# Designing a minibinder against a DUF1311 protein

The target is a DUF1311 domain-containing protein from Sinirhodobacter populi.

Target sequence: MERLRWPDCPPAPDPVESCLAQIDRACREIAFCELADVIAGSRITALRKALSHCREEERRDTGAGDLDSRTVEAELASLEQTLPLEQAYRADQRDLAIARLTEAQNRLRGGCTAEAEMNETLKSRVRAALTISAAEMVAISRDRAVARVAQIW

Starting binder sequence: MKYEGFSADELIDLVYEQMDKFEKAIKNPEKPDFGVLIDYANEIIALIIQLLIEKARTTDPEERERIEKAIKDGSKLLSNAGRIYIEEARKR

The predicted pose of the binder on its target:
């Protein structure tokens, strides 16, 4: 009876490329936590403007009643009730992503013993990845989001 | 308001169109453009607000159900945007 043999494992992924992929994933996670906060803020802002608009129209048309403004006000109240819990959840997720970023950067820094053997493109990617600051990333993402909200509203 | 005067069916068609654009942009393997994502999200927000108003106004239960589904789908997408992206990144 022939014994089954496990084939040799495929070559391990390049440790440098693995760290670079982990850094990229962590940066994307941080960025999308910031995006979710911006979207939540935009929802609140839009509802407040819609409420003001509905109330103004209802004052101008005394026969219109207040169904529209009551509907918008109820949705705004509901969202404001849940927002602190969602913000806390996203803050925790952001902290975890920052920790993963730091950990991957440390592994990349500690594992880069043969830098002279890397081509210049890879060296440049490693240098860029090691210089990423989570605080600067958050600040840049928030600045872009604020400019967009201001332009639309 | 931007979508004031649109029919419920027009609003539903538009919100699903914007949701498709948003999902495609957030799942793009290239670096996402946050300005574009925010623009799509703001359109979805405006459509959902008008759909909320139309839901309150309608007397047709089948129309109300279609409106409710569109609001639910759009709101879920907006609330889950970061989670969707994180899940796609983990597959890489």
């Amino acid at each position: 009876m022939e014994r089954l043999r496990w084939p040799d494992c495929p070559p391990a992924p390049d440790p440098v490329e693995s760290c670079l992929a982990q850094i990229d994933r962590a940066c994307r996670e941080i960025a999308f936590c910031e995006l979710a906060d911006v979207i939540a803020g935009s929802r609140i802002t839009a509802l407040r403007k819609a409420l003001s608009h509905c109330r103004e129209e209802e004052r101008r048309d005394t026969g219109a009643g207040d169904l529209d403004s009551r509907t918008v006000e109820a949705e705004l109240a509901s969202l404001e009730q849940t927002l602190p819990l969602e913000q806390a959840y996203r803050a925790d997720q952001r902290d975890l992503a920052i920790a993963r970023l730091t950990e991957a950067q440390n592994r990349l820094r500690g594992g880069c013993t043969a830098e002279a053997e890397m081509n210049e493109t890879l060296k440049s990617r490693v240098r860029a990845a090691l210089t990423i600051s989570a605080a600067e990333m958050v600040a840049i993402s928030r600045d872009r989001a604020v400019a967009r909200v201001a332009q639309i509203w | 308001m931007k979508y004031e005067g649109f029919s419920a069916d027009e609003l539903i068609d538009l919100v699903y169109e914007q949701m498709d654009k948003f999902e495609k942009a957030i799942k793009n393997p290239e670096k996402p453009d946050f300005g574009v994502l925010i623009d799509y999200a703001n359109e979805i927000i405006a459509l959902i607000i008008q759909l909320l108003i139309e839901k309150a106004r309608t007397t047709d239960p089948e129309e109300r159900e279609r409106i409710e589904k569109a609001i639910k789908d759009g709101s879920k997408l907006l609330s889950n945007a970061g989670r969707i992206y994180i899940e796609e990144a983990r597959k890489r």

All structures and effects here come from computer prediction, and none has been confirmed by experiment.

## D39E and R83K

Q: Are D39E and R83K bad news for binding, compared with the parent (the best design so far, here the starting binder)?

A: No, the predicted news is neutral, so the parent stays. In the binder's second helix, the longer E39 keeps the salt bridge that D39 makes with target R148. In the third helix, R83 only grazes target Y89 and K83 finds no steady partner. Both replacements preserve charge, which may explain the tolerance.

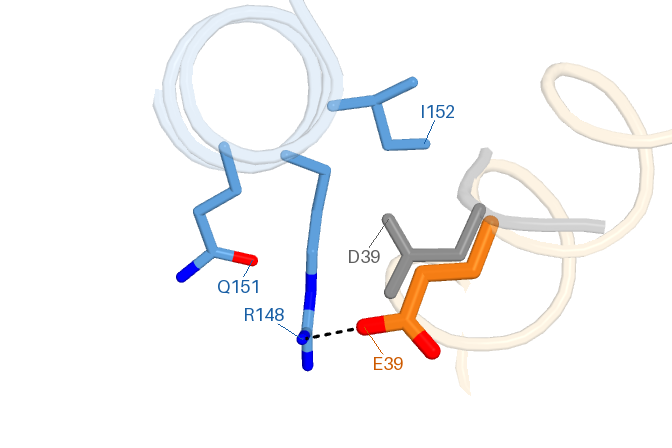
D39E near target R148, Q151 and I152, with the old side chain gray, the new one orange and target residues blue. The close-ups each come from a single predicted structure, whose polar contacts are dashed; the discussion ignores those that don't recur across predictions.

## D39M

Q: Categorise D39M: affinity-enhancing, affinity-reducing or affinity-neutral.

A: Affinity-neutral in the model, and it is not kept. Uncharged methionine gives up the salt bridge to target R148 and only brushes target I152, while binder R83 settles against target Y89. The bridge appears dispensable, perhaps because water competes for such charges.

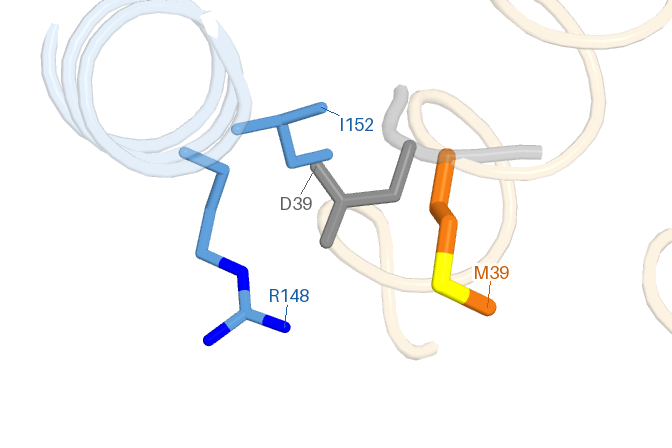
D39M beside target R148 and I152.

## F34I

Q: Is F34I a neutral change as far as binding goes?

A: Yes, it is predicted to be neutral, and the parent stands. F34, early in the second helix, rests on target A31 and S141, whereas the smaller isoleucine hardly reaches A31. Binder S79 also loses its hydrogen bond to target R43. An aromatic ring seems optional here.

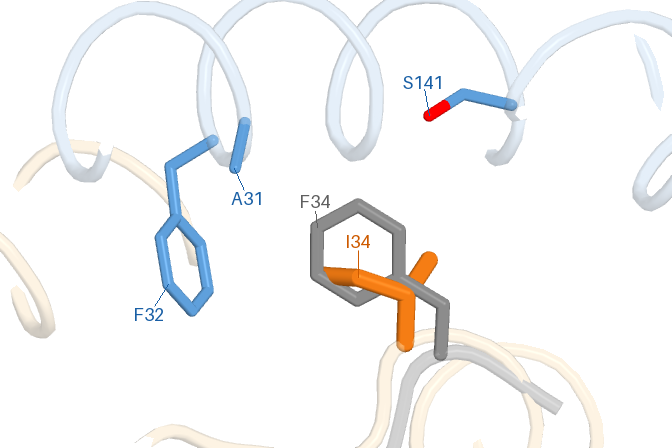
F34I with target A31, F32 and S141.

## I38V and G82K

Q: Identify the impact of I38V with G82K on binding strength.

A: Predicted binding strength falls sharply, and the variant is dropped. Binder I38 lies against target V38, A145 and R148; the shorter valine meets L35 and A145. In the third helix, G82 skims target F32, while lysine reaches F32, C33 and Q93. Looser hydrophobic packing or an awkwardly placed lysine could be responsible, but the pair does not separate them.

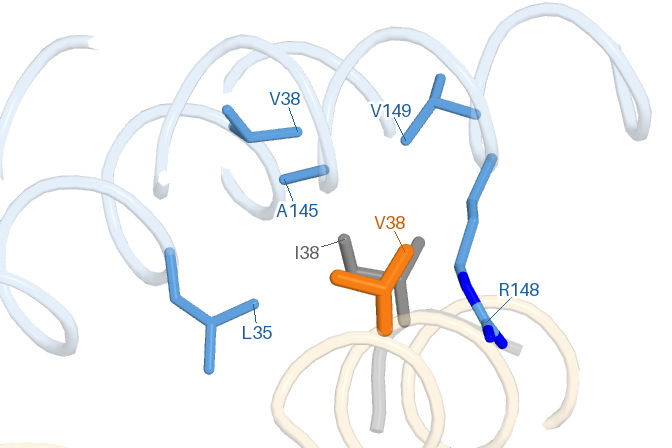
I38V among target L35, V38, A145, R148 and V149.

## E4Q and F34W

Q: Real talk, do E4Q and F34W spell trouble for binding?

A: No, modelled binding barely moves, so neither is retained. E4, in the binder's opening loop, hydrogen-bonds to target H53, which glutamine scarcely touches. Tryptophan at 34 keeps target A31 and S141 and adds E34 and L35. The wider contact brings no net gain in this pairing.

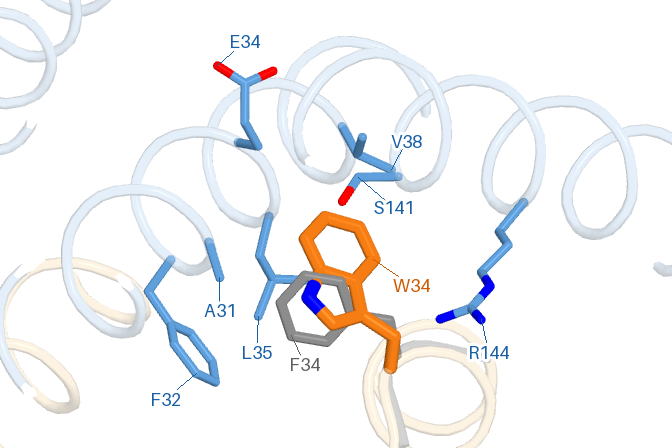
F34W surrounded by target A31, F32, E34, L35, V38, S141 and R144.

## K31E and I53K

Q: Do K31E and I53K together enhance affinity, reduce it or leave it alone?

A: They leave predicted affinity about the same, and the parent remains. Reversing the charge at binder loop position 31 turns a glancing contact with target R28 into a salt bridge. In the second helix, I53 packs against target V72, but lysine only skirts C54, E57 and D68. A gain and a loss may be cancelling.

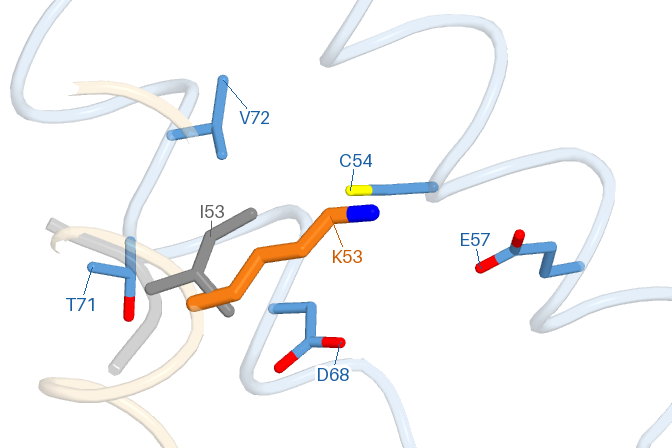
I53K near target C54, E57, D68, T71 and V72.

## E4Q and A56I

Q: Is the combination of E4Q and A56I neutral for binding?

A: Yes, according to the prediction, and it is set aside. Binder position 4 switches its hydrogen bond from target H53 to E57. Late in the second helix, isoleucine meets the same target L67 and T71 as alanine does. There seems to be room at 56, but no evident reward for greasy bulk.

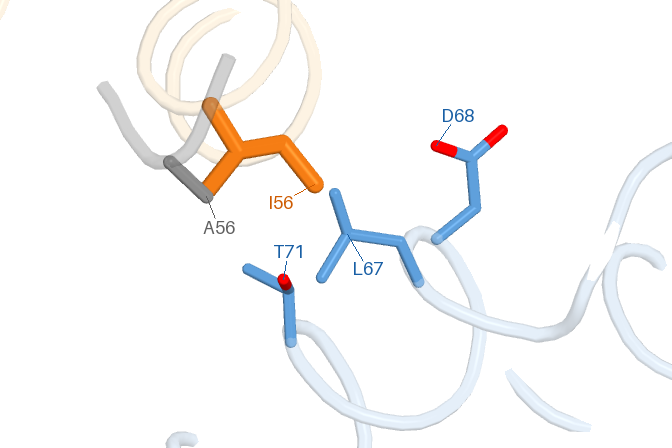
A56I alongside target L67, D68 and T71.

## L52F and I86L

Q: What do L52F and I86L do to binding strength?

A: Binding strength is predicted to decrease, so both are discarded. Binder L52 leans on target E75, and phenylalanine adds T71. Position 86, in the third helix, contacts target E29 either way. However, binder A56 loses target L67, and binder R57 loses its salt bridge to target D68. The rigid ring may displace this end of the second helix, though I86L could contribute.

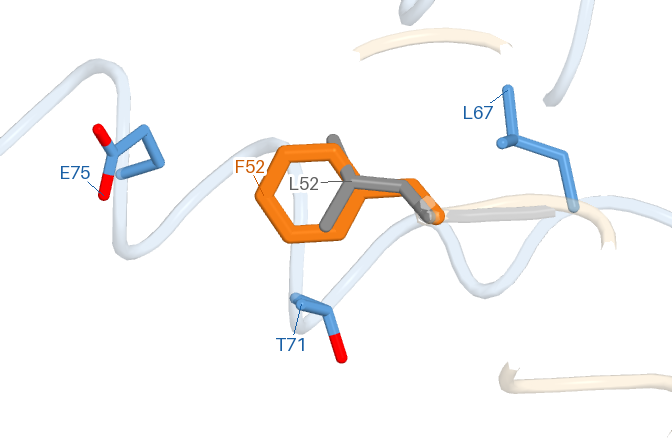
L52F with target L67, T71 and E75, the old binder laid onto the new pose.

## I45D and A89W

Q: Are I45D and A89W bad news for binding?

A: Yes, predicted binding suffers badly, and the parent is retained. I45, midway along the second helix, packs against target S42 and R43, while binder A89 just grazes target R25. The variant cannot be placed reliably on the target, so its contacts are unknown. Burying a charged aspartate could be costly, as could fitting in a bulky tryptophan.

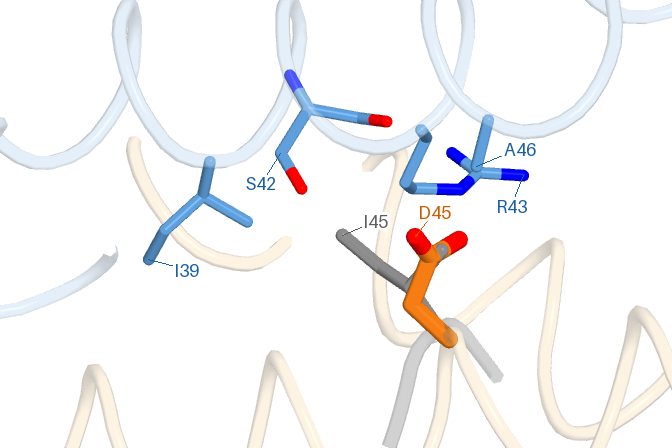
I45D with target I39, S42, R43 and A46.

## S79T and R92I

Q: Classify S79T with R92I as affinity-enhancing, affinity-reducing or affinity-neutral.

A: The computed result is affinity-neutral, and neither carries forward. Threonine preserves the hydroxyl at third-helix position 79 and its hydrogen bond to target R43. Replacing the binder's terminal R92 removes both a salt bridge to target D24 and a like-charge encounter with target R28, effects that may offset each other.

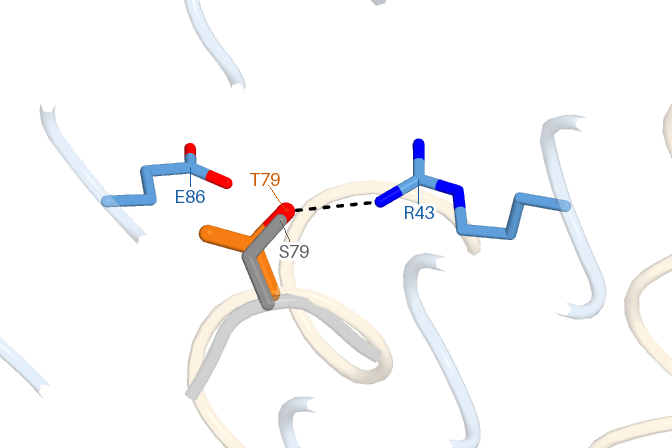
S79T next to target R43 and E86.

## A56S and S75N

Q: Are A56S and S75N neutral as far as binding goes?

A: No, they are predicted to be beneficial, and this variant becomes the parent. Serine at 56 keeps alanine's packing on target L67 and T71 and adds a hydrogen bond to D68. In the third helix, S75 hardly reaches target R43, but the longer asparagine hydrogen-bonds to R43 and E75. Binder N42 and I45 also gain contact with target W153. Small polar groups plausibly suit these charged surroundings, although neither replacement can claim the credit alone.

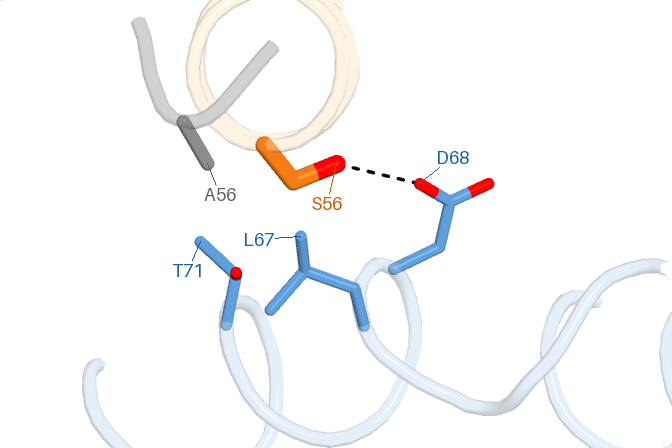
A56S alongside target L67, D68 and T71.

## G82R

Q: Identify the effect of G82R on binding strength.

A: Modelled binding strength is essentially unaffected, so the parent stays. Where glycine skims target F32, arginine lies along F32, C33 and Q93 and hydrogen-bonds to Q93. Meanwhile, binder N42 and I45 lose target W153. A long positive side chain is tolerated here, which casts suspicion on I38V in the earlier pairing with G82K, though both residue and parent differ.

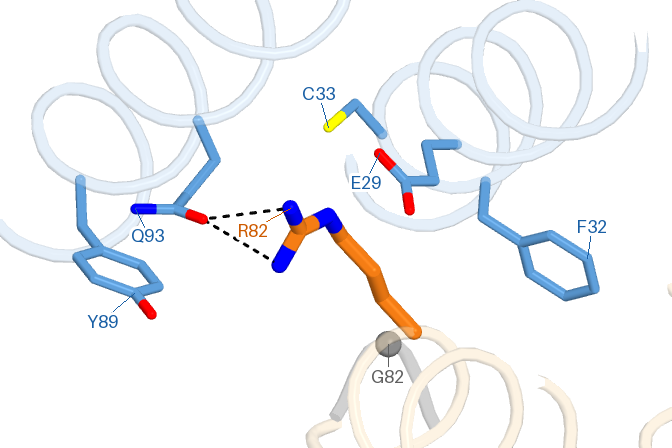
G82R among target E29, F32, C33, Y89 and Q93.

## E30D and F34W

Q: Real talk, does binding suffer with E30D and F34W?

A: No, the prediction is neutral, and both are left behind. Binder loop residue E30 brushes target R28, while D30 forms a backbone hydrogen bond with it. In this parent, F34 contacts target A31, F32 and L35; tryptophan trades F32 for E34 and S141. Again, a larger ring shows no advantage.

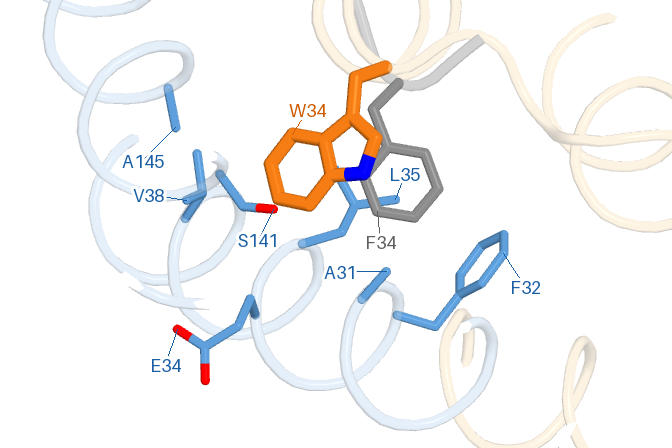
F34W surrounded by target A31, F32, E34, L35, V38, S141 and A145.

## K31E and D39E

Q: Is K31E with D39E affinity-enhancing, affinity-reducing or affinity-neutral?

A: It is expected to be affinity-neutral, leaving the parent in place. Binder E31 loses lysine's faint touch on target R28 and this time forms no salt bridge. E39 keeps the bridge to target R148 and adds packing on I152. Possibly offsetting that, binder N42 loses its hydrogen bond to target S42, and I45 loses target W153.

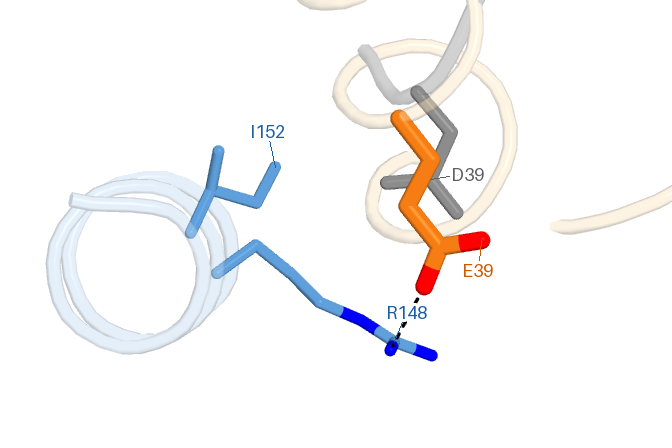
D39E beside target R148 and I152.

## K31E

Q: Is K31E by itself a neutral change for binding?

A: Yes, it is neutral in the model and is not adopted. Lysine only grazes target R28, and glutamate has no lasting partner. An opposite charge on a loop at the interface's edge apparently does not guarantee a salt bridge.

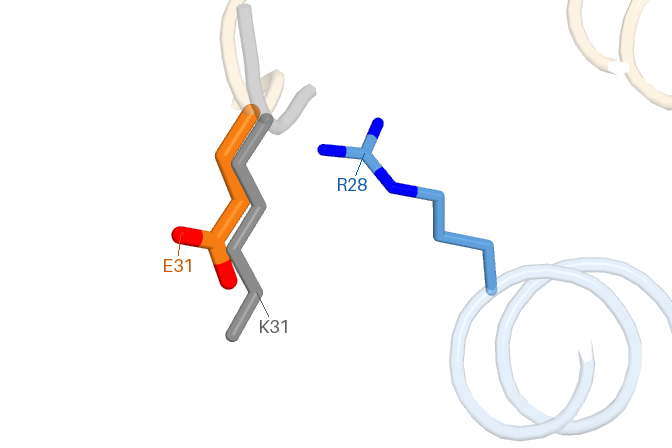
K31E near target R28.

## G82P

Q: How does G82P affect binding strength?

A: Predicted binding strength increases, and the variant becomes the parent. Proline packs against target F32 and R90, where glycine offers almost no contact, although binder F22 and L78 lose target I39. Its compact, nonpolar ring may fit this spot better than a long lysine or arginine. Proline usually strains a helix, so the contacts may not tell the whole story.

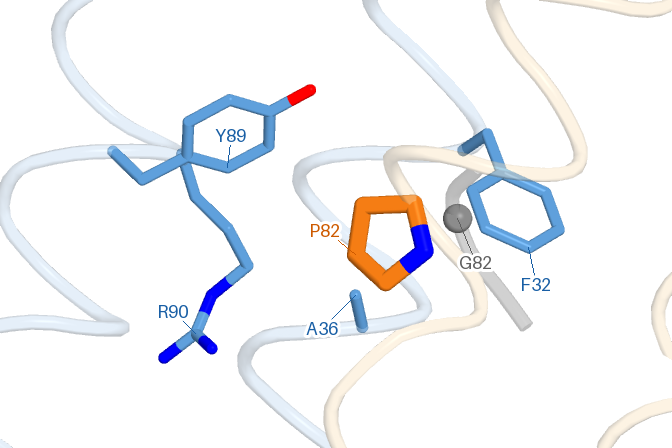
G82P with target F32, A36, Y89 and R90.

## The resulting design

The best design overall carries A56S, S75N and G82P. It is predicted to bind better than the starting binder, with a confidently modelled interface.

Final binder sequence: MKYEGFSADELIDLVYEQMDKFEKAIKNPEKPDFGVLIDYANEIIALIIQLLIEKSRTTDPEERERIEKAIKDGNKLLSNAPRIYIEEARKR

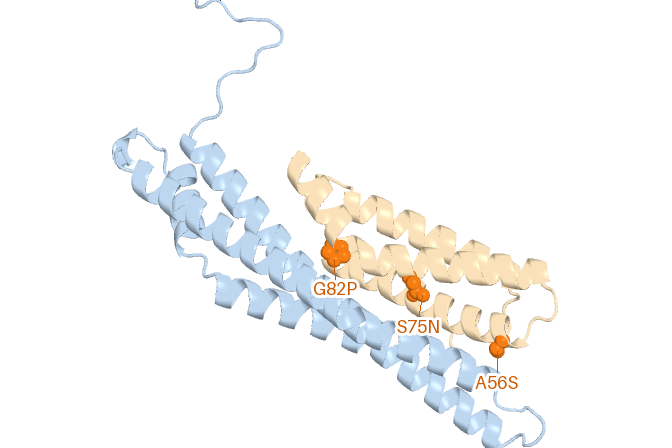
The final complex, with the target pale blue, the binder pale orange and side chains that differ from the start as orange spheres.

## What this target wants from a binder

The predictions favor a largely hydrophobic second helix lying along the target. Binder L37, I38, A41, I45 and I49 cover target F32, L35, I39, S42, R43, A46, L47 and A145, though most of these binder positions are untested. Binder I26, F34 and Y85 help enclose target F32, and compact proline at 82 is the only replacement that improves predicted binding on its own.

Beside this packing, the predictions favor small hydrogen-bonding side chains: serine at 56 facing target D68, together with asparagine at 75 facing target R43 and E75. Binder N42 and S79 supply further hydrogen bonds, and R57 pairs with target D68.

Binder positions 4, 31, 34, 39 and 92 appear permissive, with no predicted gain from the charges or bulk tried there. The combinations to avoid are I38V with G82K, I45D with A89W and, less severely, L52F with I86L. Each alters a hydrophobic contact on the second helix, so the cautious inference is to keep isoleucine at 38 and 45 and leucine at 52.